The target was a winged helix-turn-helix transcriptional regulator from Cohaesibacter.

Target sequence: MSNVDKVMSALSKRVRRDVMRLLADGGEHRLFELMDKLDIPQSNMSRHLKKLKLAGLVQDERDGQSVRFRISSALGKKEVTFLKAVLALSENHSGGKE

Starting nanobody (VHH), numbered sequentially along its chain: EVQLLESGGGLVQPGGSLRLSCAASGRTSIISAMGWFRQAPGKGREFVATIGWSSGRTYYGDSVKGRFTISRDNSKNTAYLQMNSLRAEDTAVYYCAAQIIALDQYDSPEGYDYWGQGTQVTVSS

Folding the sequences together gives this model.
Amino acid sequence: MSNVDKVMSALSKRVRRDVMRLLADGGEHRLFELMDKLDIPQSNMSRHLKKLKLAGLVQDERDGQSVRFRISSALGKKEVTFLKAVLALSENHSGGKE
Amino acid sequence: EVQLLESGGGLVQPGGSLRLSCAASGRTSIISAMGWFRQAPGKGREFVATIGWSSGRTYYGDSVKGRFTISRDNSKNTAYLQMNSLRAEDTAVYYCAAQIIALDQYDSPEGYDYWGQGTQVTVSS
């Protein structure tokens, strides 16, 4: 599967776009924080984060004893531009962040 | 789309203070950071400050660090720039800008997706 196909597939589900929206603040977020904000179970969240990581959109950051998630610092300019467009098109997304 | 509207510019004496406001309207839920750039006559746009919308994390340009403070009020979709100890070299048009993704390029105009029309700040004795 090409890199663009991985990115397209990863962003095809609303829940994964909602995760990216939460990470768009440039910060690091714990698994339980993401679970709580999106109201989904741990196993589901872990699966979505894995798909985002395999697409190169998300990375882990170790902070002592905990693992935090952020948007990958390795994204190229074209990938960032595409992600911005996808997030801008996700107009109903605001309801998912409450 | 997102619209940004600056206010609070004007004429002030050296050593004085001004507070700029930037009100965001439209699809404001996509904003992850808001910041300020300024452009003096004959110069490019210079990074002034930015603030992460949900995190509150701030970054400042070297020339304003310690004198300017950026803040936001999420309930009003508004960012503020408190400018203290103003100097003649702070004279510029100040532009509000917003990022969809608050990542690298926070100090470059290319990292910003929406822009206001600008407000004039003039520091003159």
């Amino acid at each position: 599967m090409s890199n663009v196909d991985k990115v397209m597939s990863a962003l095809s589900k609303r829940v994964r776009r909602d995760v990216m929206r939460l990470l768009a603040d440039g910060g690091e977020h714990r698994l339980f924080e993401l679970m709580d904000k999106l109201d989904i179970p741990q196993s589901n969240m872990s699966r979505h984060l894995k798909k985002l990581k395999l697409a190169g959109l998300v990375q882990d950051e170790r902070d002592g004893q905990s693992v935090r998630f952020r948007i990958s610092s390795a994204l190229g300019k074209k990938e960032v531009t595409f992600l911005k467009a996808v997030l801008a098109l996700s107009e109903n997304h605001s309801g998912g962040k409450e | 789309e997102v619209q940004l509207l600056e206010s609070g510019g004007g004429l002030v004496q050296p050593g004085g203070s001004l507070r700029l406001s930037c009100a965001a309207s439209g699809r404001t839920s996509i904003i992850s950071a808001m910041g300020w750039f300024r452009q003096a006559p004959g110069k490019g746009r210079e990074f002034v400050a930015t603030i992460g919308w949900s995190s509150g994390r701030t970054y400042y340009g070297d020339s304003v660090k310690g004198r300017f403070t950026i803040s936001r009020d999420n309930s009003k979709n508004t960012a503020y720039l408190q400018m203290n100890s103003l100097r003649a070299e702070d004279t510029a048009v100040y532009y509000c800008a917003a990022q969809i993704i608050a990542l690298d390029q926070y100090d470059s105009p290319e990292g910003y997706d929406y822009w206001g029309q600008g407000t004039q700040v003039t520091v003159s004795s």

Every structure and binding outcome here was a computed prediction, with no laboratory measurement behind it.

## Round 1: I100→L

The replacement I100→L, in the binder's CDR3 loop, was predicted to diminish binding relative to the starting design and was dropped. I100 had rested against target K84, whereas the leucine variant could not be placed reliably on the target. The two side chains are alike in size and hydrophobicity but branch at different carbons, which suggested that shape mattered here.

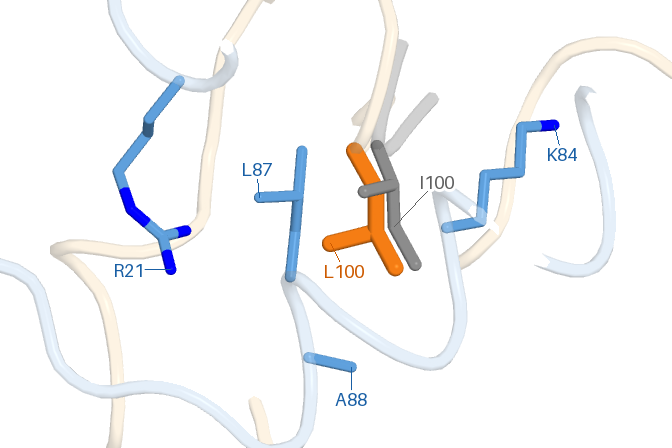
I100→L, with the old side chain in gray, the new one in orange, and target R21, K84, L87 and A88 in blue. Only one of the repeated predictions is pictured each time, with dashes for its possible hydrogen bonds; only those that persist from model to model count as bonds in the text.

## Round 2: I30→E

In CDR1, I30→E diminished predicted binding, so the starting design stayed. I30 had lain against target A88 while its backbone hydrogen-bonded to target R21. With glutamate, no dependable arrangement of the complex emerged. A charged group is costly to pull out of water, and the small nonpolar side chain of A88 probably offered little in return.

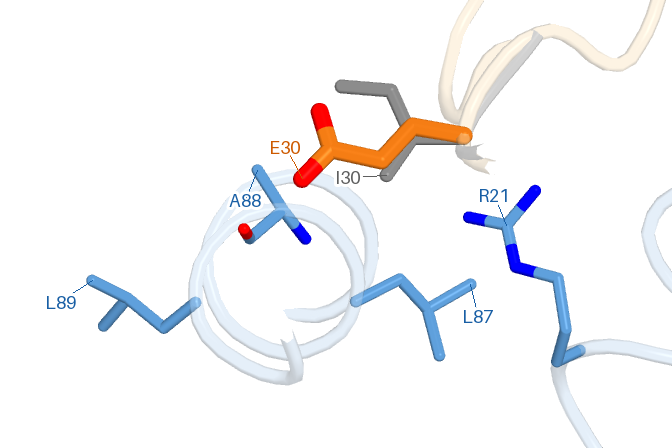
I30→E laid onto the earlier design's pose, with target R21, L87, A88 and L89.

## Round 3: W53→R

Predicted binding was about the same after W53→R in CDR2, and the replacement was not kept. Neither tryptophan nor arginine made lasting contact with the target, which probably explained why so drastic a change in chemistry mattered so little.

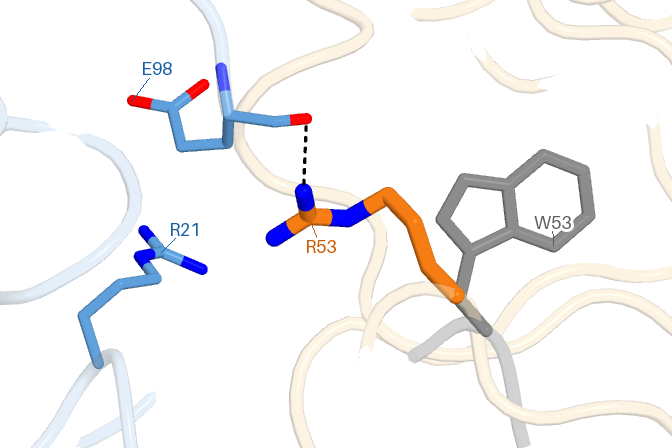
W53→R, shown with target R21 and E98.

## Round 4: A102→V

A102→V in CDR3 was predicted to boost binding, and this variant became the best design so far. Alanine had formed a backbone-to-backbone hydrogen bond with target A24 and leaned on target D25. Valine preserved both and also reached target G26, in the adjoining loop. Its extra methyl groups apparently widened the contact without disturbing the backbone pairing.

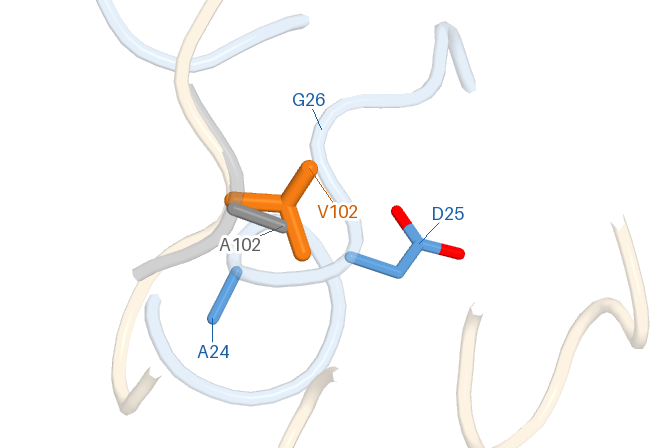
A102→V, shown with target A24, D25 and G26.

## Round 5: D113→L

The CDR3 replacement D113→L sharply diminished predicted binding and was discarded. Aspartate had sat against target K84 and formed a salt bridge with it. Leucine has a similar branched outline but no charge, and the variant had no well-defined position on the target. Depriving the lysine of its negative partner was a likely cause.

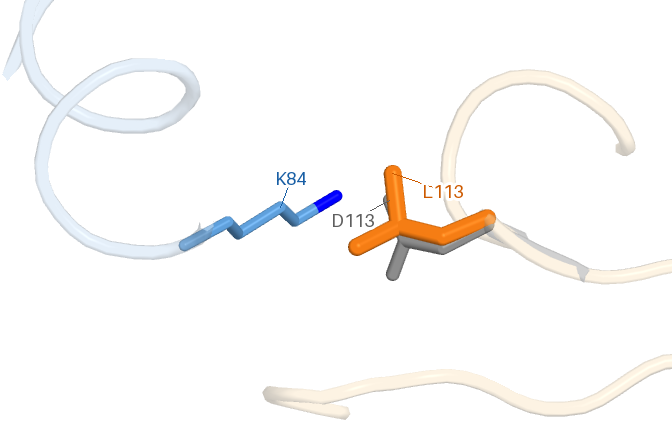
D113→L superimposed on the earlier design's pose, with target K84.

## Round 6: E110→D

E110→D in CDR3 left modelled binding essentially unchanged and was not adopted. Glutamate had only grazed target K77, and the shorter aspartate held no persistent contact. Elsewhere, binder I30 lost touch with target E91. Neither interaction seemed to contribute much.

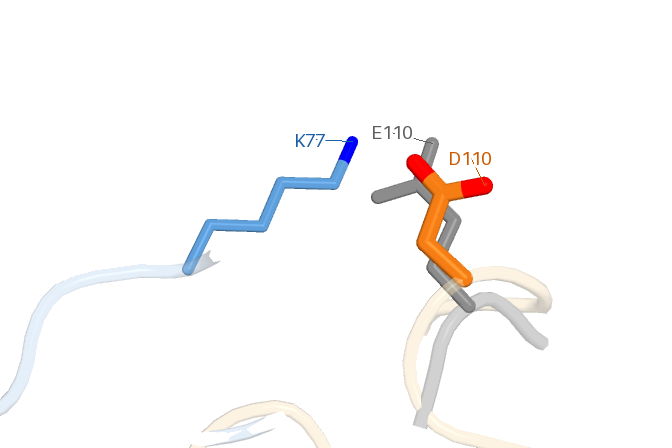
E110→D, shown with target K77.

## Round 7: V102→Q

With V102→Q, binding was predicted to diminish, so valine stayed. V102 had provided the backbone hydrogen bond to target A24 and fitted against target D25 and G26, while the glutamine variant gave no trustworthy complex. Taken with the alanine result, this suggested that the site suited a compact nonpolar group better than a long, flexible, polar one.

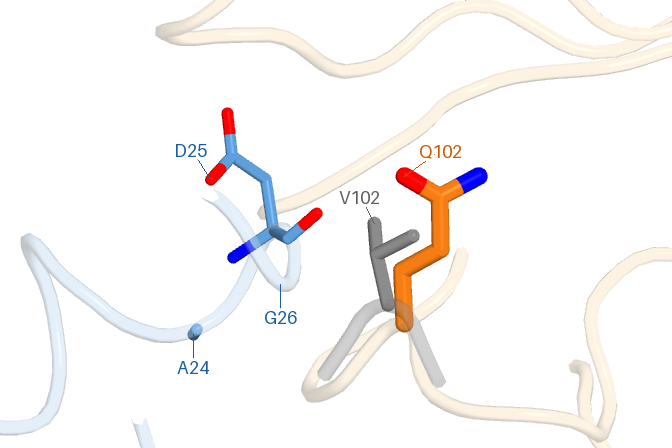
V102→Q, shown with target A24, D25 and G26.

## Round 8: I30→W

The replacement I30→W was predicted to diminish binding and was set aside. In the best design so far, I30 touched target R21, A88 and E91. Tryptophan retained A88 and E91 but lost R21, and binder I101 came away from target L87. The bulky ring may have shifted the neighboring interface. Since glutamate had also fared worse, a moderately sized hydrophobic residue appeared to fit best.

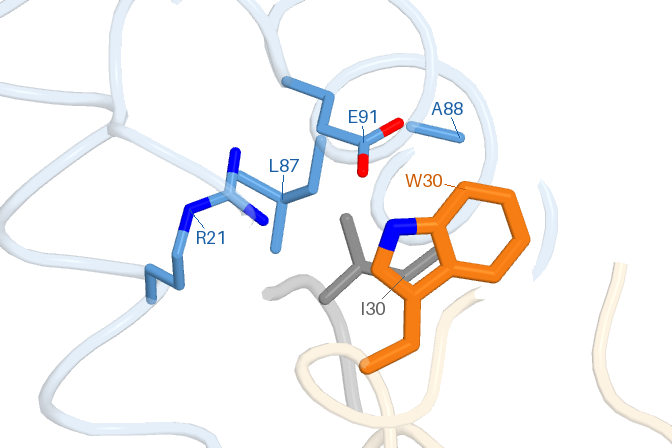
I30→W, shown with target R21, L87, A88 and E91.

## Round 9: D104→E

D104→E in CDR3 made no appreciable difference to predicted binding, and aspartate was retained. Either acid only brushed target R70. Binder R27 gained a hydrogen bond to the backbone of target S90, while binder I30 lost its contact with target E91. These shifts may have been minor or may have offset each other.

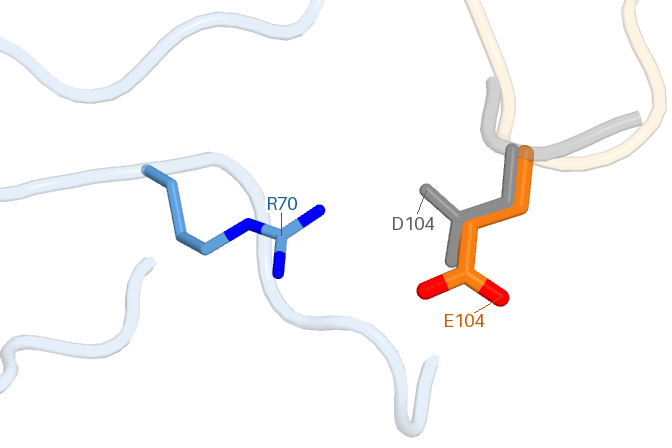
D104→E, shown with target R70.

## Round 10: S29→F

In CDR1, S29→F was predicted to boost binding greatly, and it joined V102 in the best design so far. Serine had scarcely reached target R21 and E91. Phenylalanine settled against both and against target N92, although binder I30 gave up its contact with E91.

Arginine and glutamate have hydrocarbon stretches beneath their charged tips, and an aromatic ring can lie along these. The gain plausibly came from covering surface that serine was too small to use.

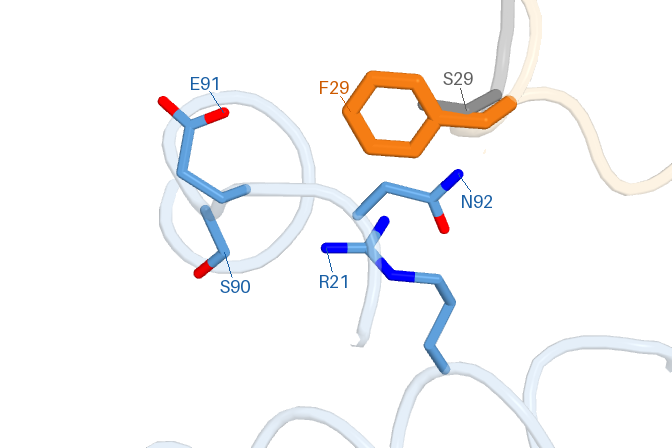
S29→F, shown with target R21, S90, E91 and N92.

## Round 11: S32→L

Predicted binding diminished steeply with S32→L, also in CDR1, and serine was kept. S32 had nestled against target A24 and hydrogen-bonded to its backbone. The leucine variant could not be positioned with any certainty. Leucine both removed the hydroxyl and added bulk, so the lost bond, crowding or both could have been responsible.

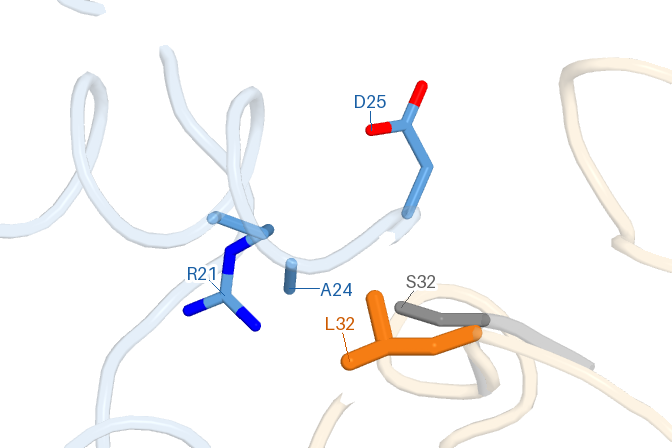
S32→L laid onto the earlier design's pose, with target R21, A24 and D25.

## Round 12: I100→D

I100→D was predicted to diminish binding severely and was not carried forward. Isoleucine had pressed against target K84, but aspartate yielded no reliable bound structure. An acid beside a lysine can look attractive, yet K84 already paired with binder D113. Position 100 more likely supplied nonpolar contact, in a shape that even leucine had not matched.

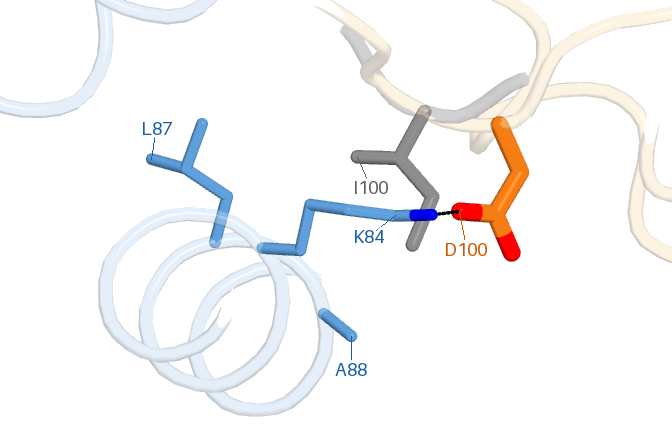
I100→D, shown with target K84, L87 and A88.

## Round 13: D113→Q

The replacement D113→Q greatly diminished computed binding, so aspartate remained. D113 had been salt-bridged to target K84, and with glutamine the binder's placement became uncertain. Glutamine can form hydrogen bonds but, like leucine, is neutral. Polarity alone apparently could not stand in for the charge.

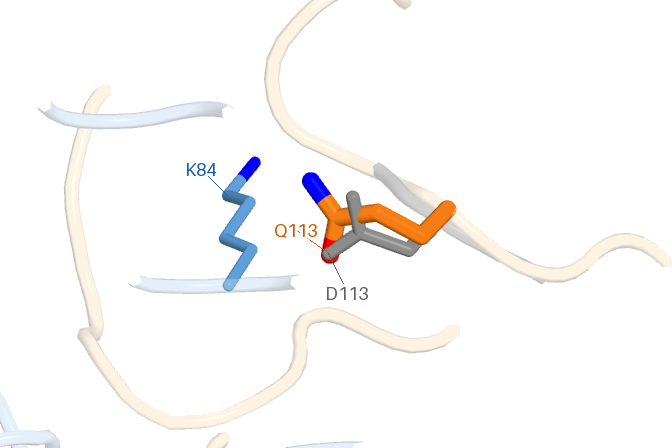
D113→Q superimposed on the earlier design's pose, with target K84.

## Round 14: G111→T

G111→T in CDR3 boosted predicted binding and was carried forward with F29 and V102. Glycine had made only glancing contact with target K84, whereas threonine hydrogen-bonded to that lysine through its own backbone. The side chain's role was therefore probably indirect: threonine is less flexible than glycine and may have held the loop in a suitable shape.

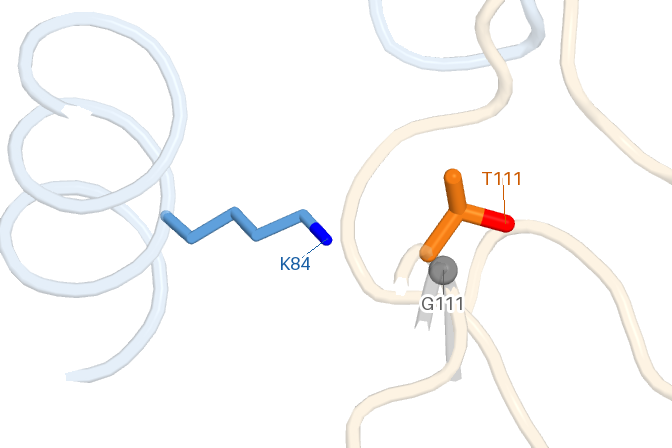
G111→T, shown with target K84.

## Round 15: T111→Y

Against the best design so far, T111→Y was predicted to diminish binding, and threonine stayed. Tyrosine made the same backbone hydrogen bond to target K84, so the contacts did not explain the loss. A compact, branched side chain may simply have suited the loop better than a large ring.

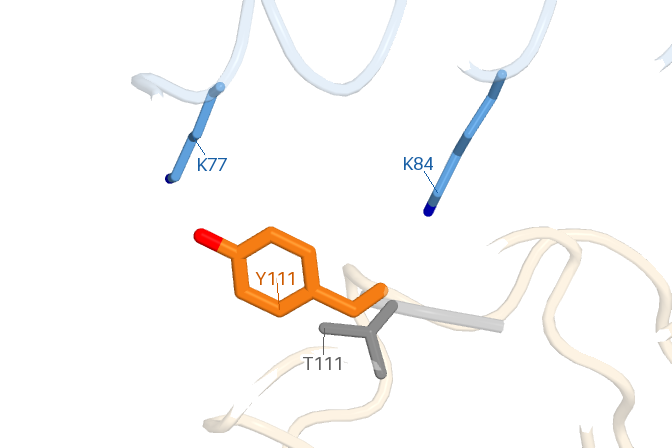
T111→Y, shown with target K77 and K84.

## Round 16: D113→E

Binding was predicted to diminish greatly with D113→E, which was rejected. Like aspartate, glutamate lay against target K84 and formed the salt bridge. Elsewhere, the backbones of binder F29 and S54 gained hydrogen bonds to target R21 and D25, respectively, and binder S32 met target D25. Binder I101, however, separated from target A24.

The longer acid may have kept the charge pair at the cost of shifting the binder and loosening its hydrophobic fit. Whatever the cause, the new contacts did not compensate.

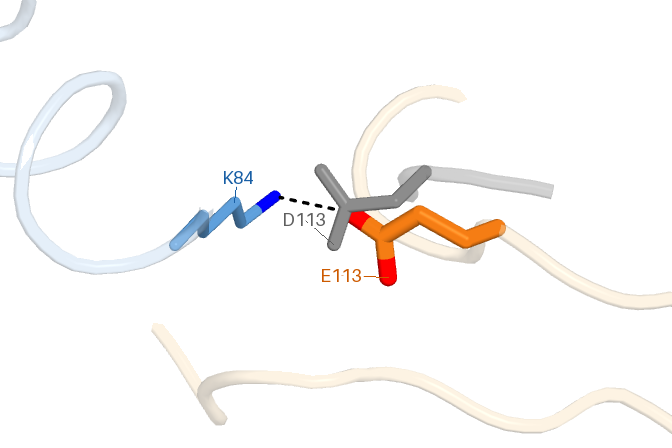
D113→E, shown with target K84.

## The best design and what the target favored

The best design overall carried S29→F + A102→V + G111→T, which together were predicted to boost binding greatly over the start.

Final sequence: EVQLLESGGGLVQPGGSLRLSCAASGRTFIISAMGWFRQAPGKGREFVATIGWSSGRTYYGDSVKGRFTISRDNSKNTAYLQMNSLRAEDTAVYYCAAQIIVLDQYDSPETYDYWGQGTQVTVSS

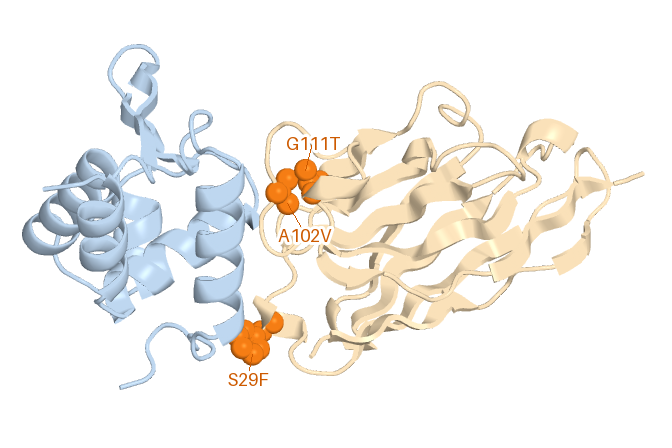
The whole final complex, with the target in pale blue, the binder in pale orange and the side chains changed from the start as orange spheres.

The predictions favored a binder that surrounded target K84 with complementary chemistry: aspartate at 113 for the salt bridge, isoleucine at 100 for nonpolar contact, and threonine at 111 with its backbone hydrogen bond. Binder I101, which was never varied, spanned target A24, L83, K84 and L87.

Around target A24 to G26, they favored compact residues that hydrogen-bonded to the target's backbone, namely serine at 32 and valine at 102. A large ring paid off at binder position 29, against target R21, E91 and N92, while position 30 did best with isoleucine against target A88.

The changes to avoid, by these predictions, were neutralizing or lengthening binder D113, placing acids at 30 or 100, altering the branching at 100, and introducing the larger side chains tried at 30, 32, 102 and 111. The replacements at peripheral binder positions 53, 104 and 110 made little difference. Predicted gains came where a small residue already near the target gave way to one that extended the contact while preserving the key hydrogen bonds and the salt bridge to K84.